# Shaping a minibinder against a STAS/SEC14 domain protein

The target is a STAS/SEC14 domain-containing protein from Christiangramia.

Target sequence: MSASQKQVELGFVNLSFYKDHVISSIKEGSVIELEEINALLNECKKFFGDKPHIYISIRKNNYNVNPLMYSLLNDYKALKGIAIVTGKPQTLSTAIFESKFAHLPFKVFVNLEEAKLWVKNAI

Starting binder: NPNRFFSRKQVKSAKENILEVYEETKGTPAQQRMVRQVLRSLYDMFGEKLSEEDKETIRRILQ

Predicted complex (target, then binder):
């Protein structure tokens, strides 16, 4: 596993940036609404510019995403997909419902290695 | 203003996406209740970027 090129800590999330993906670890109990999404987008736009990338969310912690956020991101052209990494059945069910609101590629994986393999095939 | 990052085009696209999910969840009442909550969020957060026609469509679903 190569080292990240940049790490950013926002109050609700830790972001690790790589050439073609970002790994996100959202803190326990967070609720992801408009302010949180704008902060994430701002950091991704700063690092990637218009370069294609995948957003990988590590869902080890319990947190909630308002599915509207995915519907608003469908026209963000630099974002080529969203990967959710979780081993928990209840998180899988929630992610499947969330995926209904995404027009971009949206996949759930049981481990990070599978998500990284998908990045290689999607970009 | 947090909604400044999203254009009228993006909001219209989000509305179309959510309405598609609403139709796809027909026959699944629990999921449709959740989709209505998503439509409420769109209306409340981005009403000023929706056409009057789109706002009326949303109101009919949310009544």
């Amino acid at each position: 596993m190569s080292a990240s090129q940049k790490q950013v800590e926002l109050g609700f999330v830790n972001l690790s940036f790589y050439k073609d993906h970002v790994i996100s670890s959202i803190k326990e109990g967070s609720v992801i609404e408009l302010e949180e999404i704008n902060a994430l987008l701002n950091e991704c736009k700063k690092f990637f510019g218009d370069k294609p990338h995948i957003y990988i969310s590590i869902r080890k912690n319990n947190y909630n995403v308002n599915p509207l956020m995915y519907s608003l991101l469908n026209d963000y052209k630099a974002l080529k997909g969203i990967a959710i990494v979780t081993g928990k059945p209840q998180t899988l069910s929630t992610a499947i419902f969330e995926s209904k609101f995404a027009h971009l590629p949206f996949k759930v994986f049981v481990n990070l290695e599978e998500a990284k393999l998908w990045v290689k095939n999607a970009i | 203003n947090p909604n400044r990052f999203f254009s009228r085009k993006q909001v219209k696209s989000a509305k179309e996406n959510i309405l598609e999910v609403y139709e796809e969840t027909k026959g699944t009442p629990a999921q449709q209740r959740m989709v209505r909550q998503v439509l409420r969020s769109l209306y409340d957060m981005f009403g000023e970027k929706l056409s009057e026609e789109d706002k009326e469509t949303i109101r009919r679903i949310l009544q």

All structures and binding effects described here are predicted by computer, and none has been measured.

## Helix 1 and the middle of helix 2

Step 1 puts K9R/A14G into the binder's helix 1, and the modelled interface deteriorates against the starting design, our baseline. A14 rests against target S71 and L72, whereas glycine only grazes S71, and R9 loses the faint contact K9 has with target D75. New contacts from binder Q10 and F46 do not compensate. Glycine removes a packing methyl group and tends to loosen helices, making it the likelier culprit, though neither substitution is isolated.

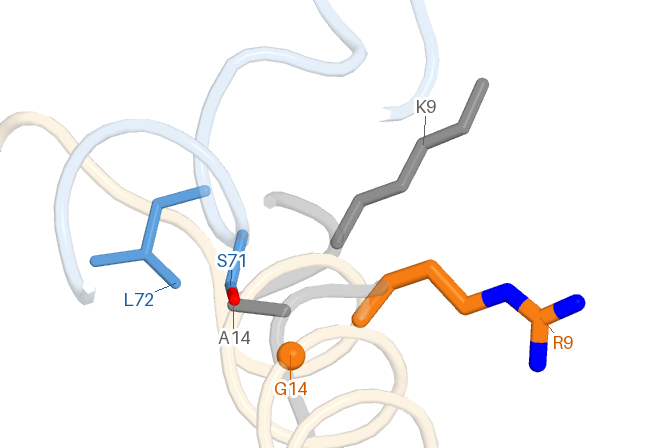
A14G and K9R with target S71 and L72, showing old side chains in gray, new ones in orange and target residues in blue. Each close-up shows one of several predicted models, with close polar atoms joined by dashes; the description keeps to bonds found in a majority of the models.

Step 2, E20Q/V38L, is expected to give a much weaker binder, with no reliable placement on the target. In the baseline, E20 on helix 1 just brushes target H103, while V38 on helix 2 nestles among target P67, L68 and F101. Leucine may be too long for that space, but E20Q could also contribute.

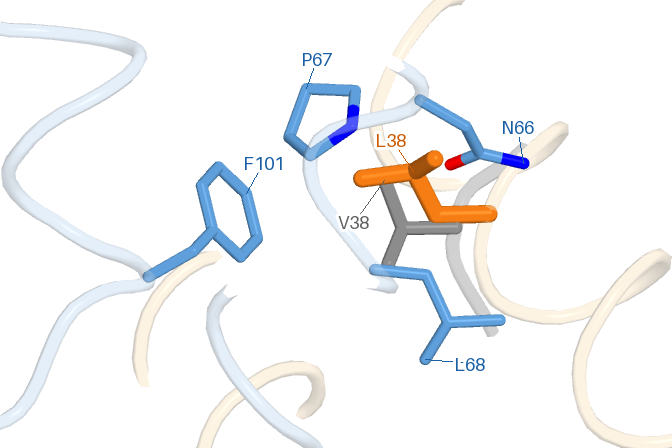
V38L with target N66, P67, L68 and F101.

With L42E/F46Y in step 3, the modelled interface deteriorates sharply, and no trustworthy bound arrangement emerges. Both helix 2 positions normally cover target leucines: L42 meets L68, and F46 meets L34 and L72. Burying a charge and a hydroxyl group against this greasy surface is probably costly.

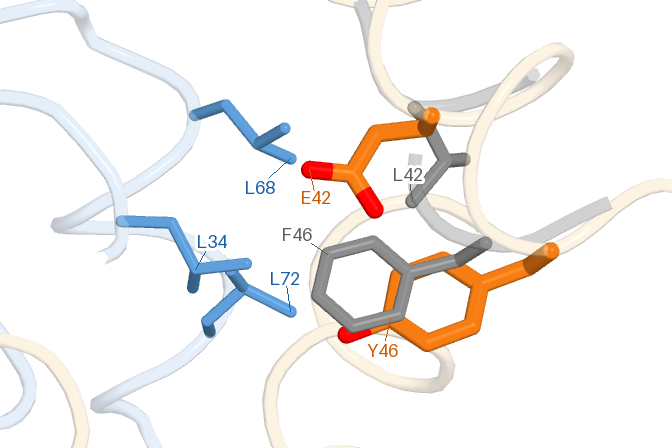
L42E and F46Y laid onto the baseline pose, with target L34, L68 and L72.

## The N-terminal loop and neighboring helix 2

Step 4 tries F5Y/F46Y, and the variant is expected to be a weaker binder. Y5, in the loop, still lies against target N38, and Y46 against target L34 and L72, but binder F6 loses contact with target L34. The added hydroxyls may disturb nearby packing, though which one matters is unclear.

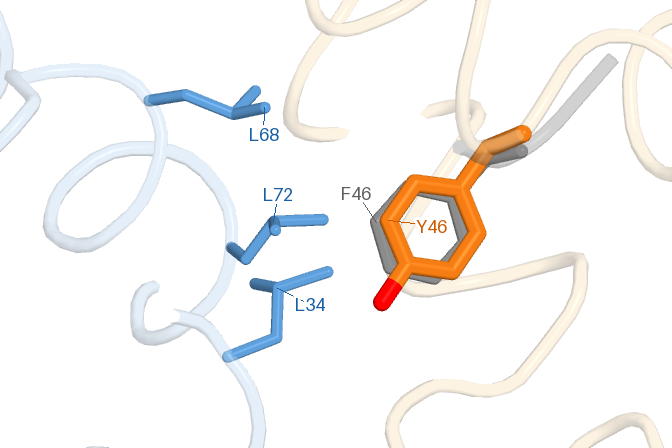
F46Y with target L34, L68 and L72.

Q31N/L42E, in step 5, makes the modelled interface deteriorate severely. The binder has no dependable pose, where the baseline sets Q31 of helix 2 against target F97 and L42 against target L68. L42E has now fared badly with different partners, suggesting that this hydrophobic site rejects a carboxylate.

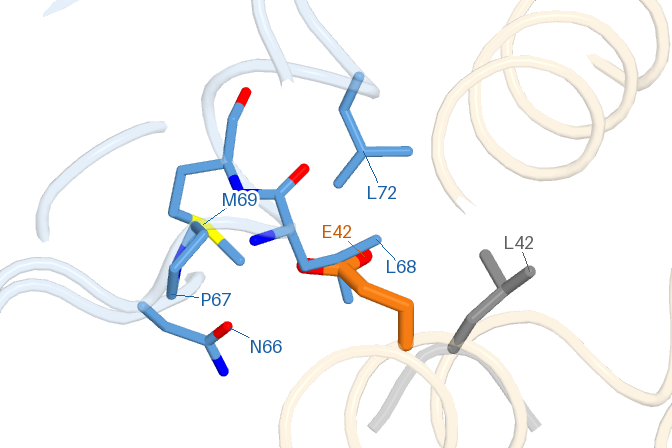
L42E overlaid on the baseline pose, with target N66, P67, L68, M69 and L72.

Step 6 makes the loop substitution N3S, and the modelled interface improves. Either side chain only skims target L34, so the local contacts do not explain the gain. Elsewhere, binder S13 gains a hydrogen bond to target N74, while the backbone of binder P2 loses one to target N38, perhaps reflecting a small shift in seating. N3S joins the baseline.

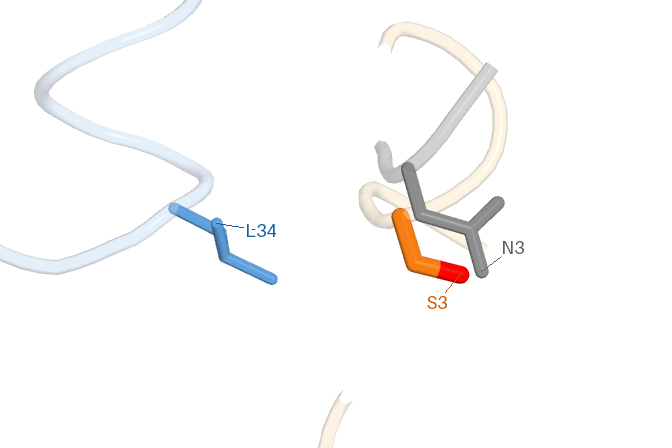
N3S beside target L34.

In step 7, P2L/S3N yields what is expected to be a weaker binder. L2 keeps proline's contacts with target L34 and E35 and recovers the backbone hydrogen bond to target N38, but binder S13 loses its bond to target N74. This mirrors step 6, so restoring asparagine might be explanation enough.

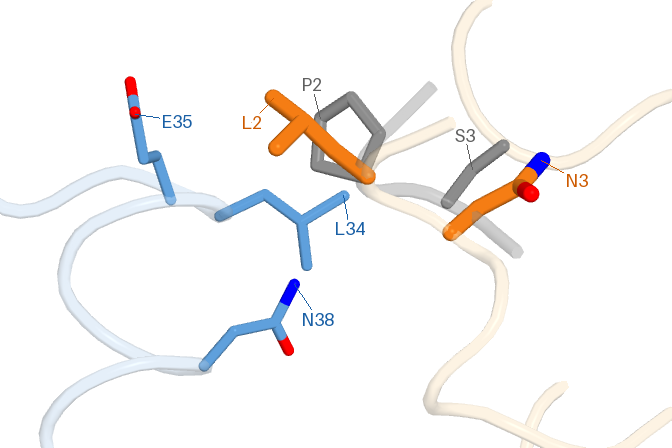
P2L and S3N with target L34, E35 and N38.

## The hydrophobic face across both helices and the loop

Step 8 introduces I18Q in helix 1, and predicted binding is essentially unchanged. The pose, however, is different: I18 sits against target S71 and F101, whereas Q18 hydrogen-bonds to target N64 and leans on P67. The tie therefore says little about whether the original site tolerates a polar group. The baseline keeps I18.

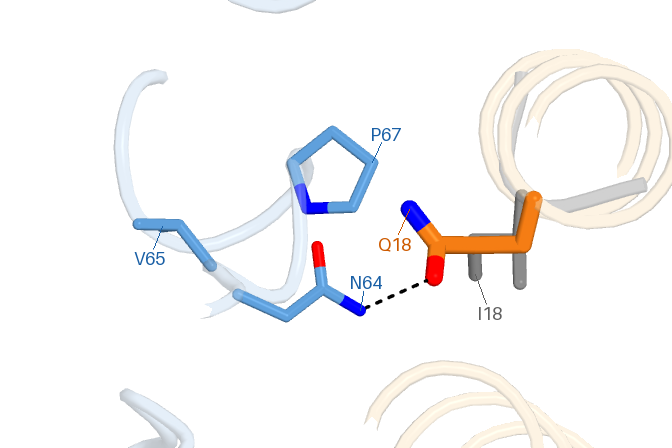
I18Q with target N64, V65 and P67, the old binder laid onto the new pose.

The A14P/F46M variant of step 9 is expected to be a far weaker binder. It cannot be placed reliably, leaving only the old contacts to reason from: A14 with target S71 and L72, and F46 with target L34 and L72. Proline lacks the backbone NH that a helix needs, so distortion of helix 1 is plausible, although F46M may share the blame.

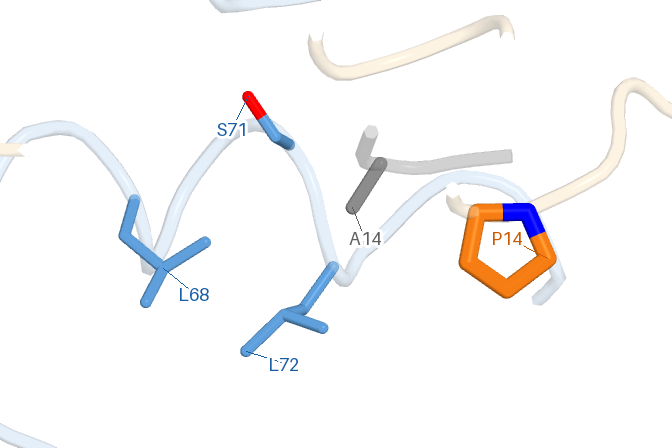
A14P superimposed on the baseline pose, with target L68, S71 and L72.

Step 10, F46L alone, leaves the modelled interface about level. Leucine reaches target L34 and L72 just as phenylalanine does, suggesting that hydrophobic bulk is sufficient here without an aromatic ring. F46 stays in the baseline.

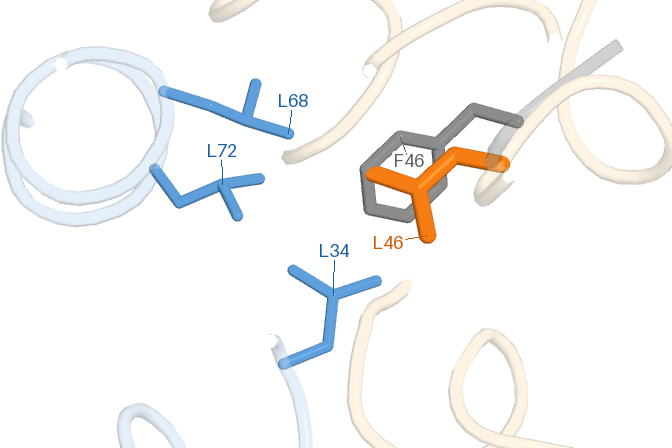
F46L with target L34, L68 and L72.

When step 11 puts P2A/F6K into the loop, the modelled interface deteriorates. A2 holds on to target L34 but loses E35, and K6 holds on to target L72 but loses L34. Binder S41 also gives up its hydrogen bond to target N66. Both substitutions reduce packing, and a charged lysine is probably a poor cover for leucines.

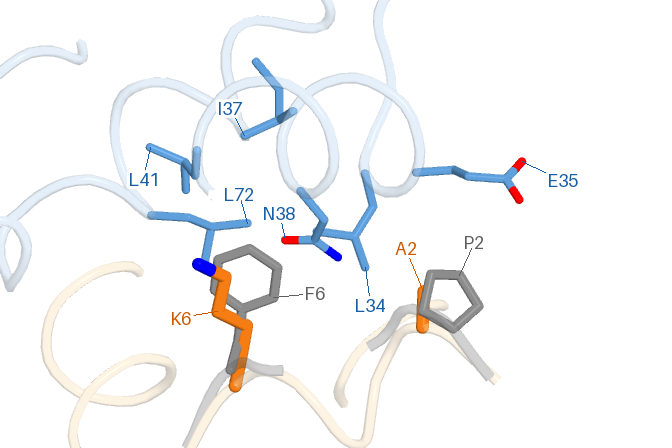
P2A and F6K with target L34, E35, I37, N38, L41 and L72.

## Around target F97 and F101

Step 12 combines V21L/L42D, and a much weaker binder is expected. No convincing pose replaces the one in which V21 of helix 1 meets target K100 and F101, and L42 meets target L68. Another acid at position 42 echoes steps 3 and 5, so little can be concluded about V21L itself.

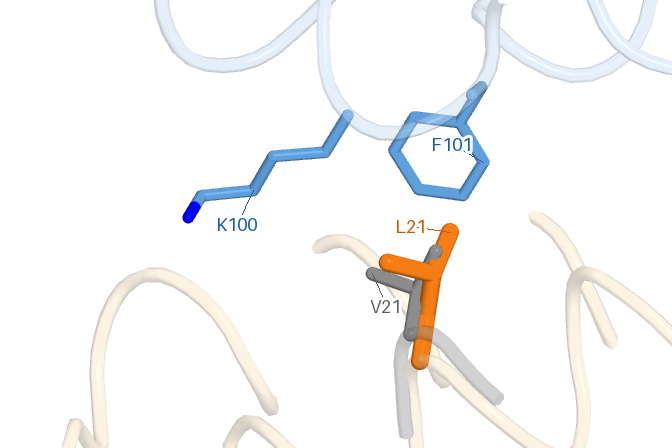
V21L laid onto the baseline pose, with target K100 and F101.

After M34V in step 13, the modelled interface deteriorates. Valine still touches target F97 from helix 2, but binder V35 no longer does, and binder S13 loses its bond to target N74. New hydrogen bonds from binder P2 and E20, and a contact between binder Q31 and target F97, do not make up the difference. Flexible methionine may fit the ring better than a short, branched side chain.

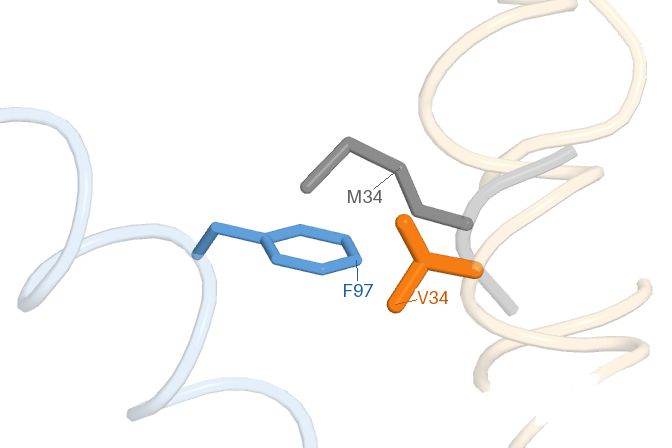
M34V beside target F97.

Step 14, S13L/M34Y, is also expected to produce a weaker binder. Y34 reaches target P67 as well as F97, and binder Q31 picks up F97 too, but L13 replaces the hydrogen bond to target N74 with simple packing. The lost bond or the bulky ring could be responsible; either way, broader contact does not guarantee a better fit.

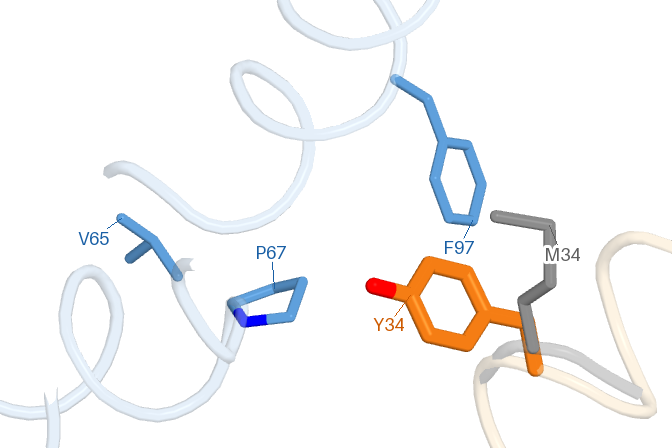
M34Y with target V65, P67 and F97.

## The polar rim at target N38 and D75

With F6Y/I18V in step 15, the modelled interface improves. Y6 preserves the ring's contacts with target L34 and L72, and adds packing and a hydrogen bond to target N38. V18 keeps target F101 but lets go of S71. Binder P2 regains its backbone bond to N38 and binder Q31 meets target F97, while binder F5 and M45 lose target N38 and L34, respectively. Tyrosine seems suited to this boundary between oily and polar surface, although its effect is not separated from I18V. Both substitutions carry forward.

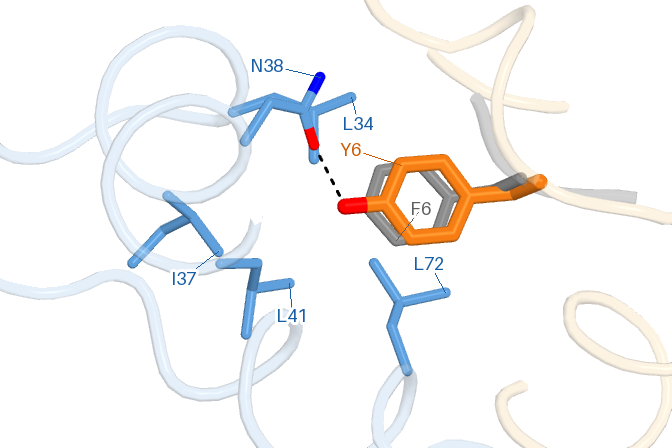
F6Y with target L34, I37, N38, L41 and L72.

Step 16 tests Q10Y/L42W, and the modelled interface deteriorates greatly, leaving the binder's position uncertain. In the baseline, Q10 of helix 1 lies against target D75, and L42 against target L68. Tryptophan is hydrophobic but may be too large for this central site, and tyrosine may bring a penalty of its own.

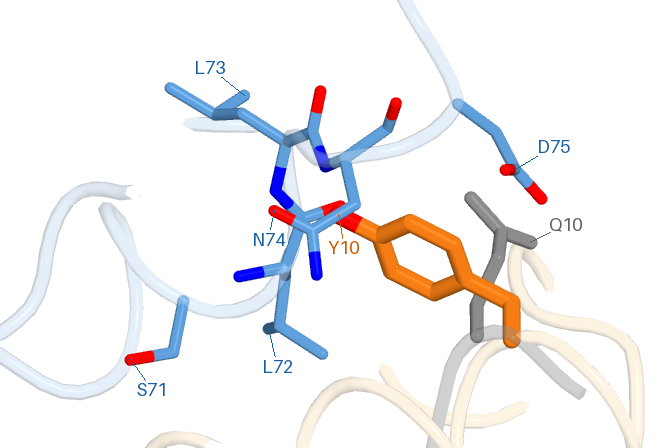
Q10Y overlaid on the baseline pose, with target S71, L72, L73, N74 and D75.

The Q10M/V35T variant of step 17 is expected to be a stronger binder, and it becomes the baseline. M10 retains the contact with target D75, while T35 on helix 2 touches target F101 where valine touches F97. Binder M45 gains target M69, and binder A14 loses target L72. Threonine is close to valine in shape, so subtle repacking is plausible, but the contacts single out neither substitution.

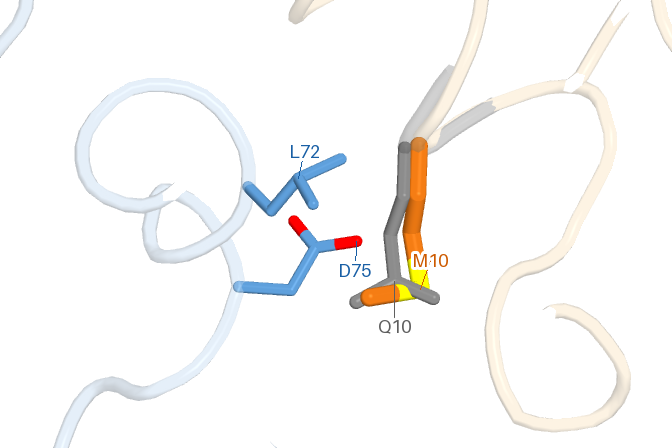
Q10M with target L72 and D75.

In step 18, M10Y/Q31N is expected to make a far weaker binder. Y10 still sits against target D75 and adds a hydrogen bond to its backbone, and N31 still meets target F97. Binder A14 recovers target L72, but binder S13 loses its bond to target N74 and binder M45 loses target M69. Both new residues also appear in earlier pairs that fare very badly, and neither is tested alone, so the cause remains open.

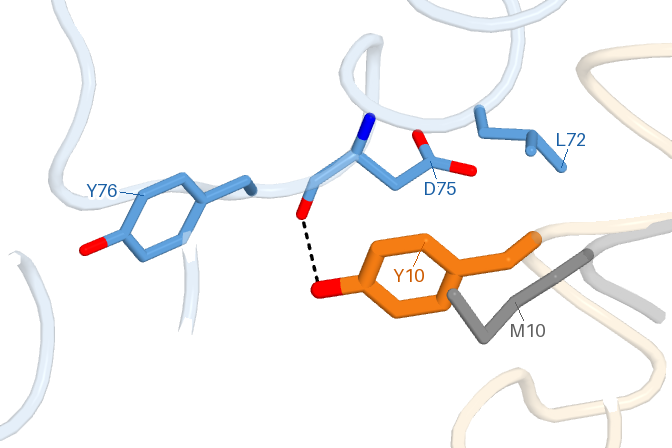
M10Y with target L72, D75 and Y76.

## The interface as a whole

The best design comes from step 17. It carries N3S/F6Y/Q10M/I18V/V35T, has a confidently modelled interface, and is expected to be a much stronger binder than the start.

Its sequence: NPSRFYSRKMVKSAKENVLEVYEETKGTPAQQRMTRQVLRSLYDMFGEKLSEEDKETIRRILQ

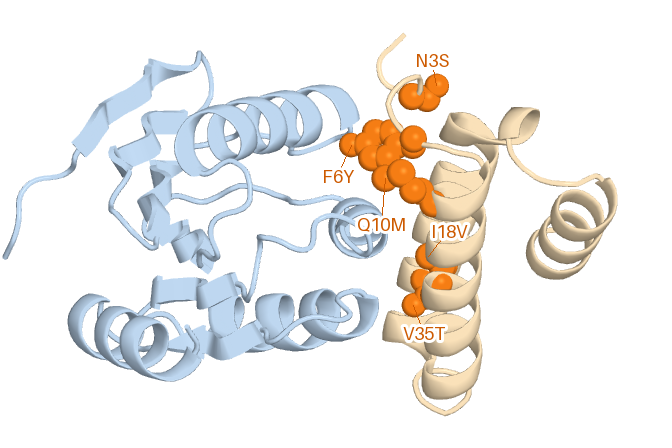
The whole final complex, with the target pale blue, the binder pale orange and side chains that differ from the start as orange spheres.

The predictions favor a closely fitted, mostly hydrophobic center. Binder V38 and L42 cover the region around target L68, and F46 covers target L34 and L72, where leucine does about as well. Compact binder residues V18, V21 and T35 gather around target F101, while the longer Q31 and M34 reach target F97. Around the edge, the favored choices are serine at binder position 3, methionine at 10, and hydrogen-bonding side chains at 6, 13 and 17, facing target N38, N74 and H103, respectively.

The predictions argue against valine at binder position 34 and, repeatedly, against variants with an acid at 42. Paired substitutions also suggest caution with extra bulk at 38 or 42, glycine or proline at 14, lysine at 6, tyrosine at 10, leucine at 13 and asparagine at 31. Overall, they favor preserving the snug nonpolar center and placing hydrogen bonds at its rim, where they leave the existing fit intact.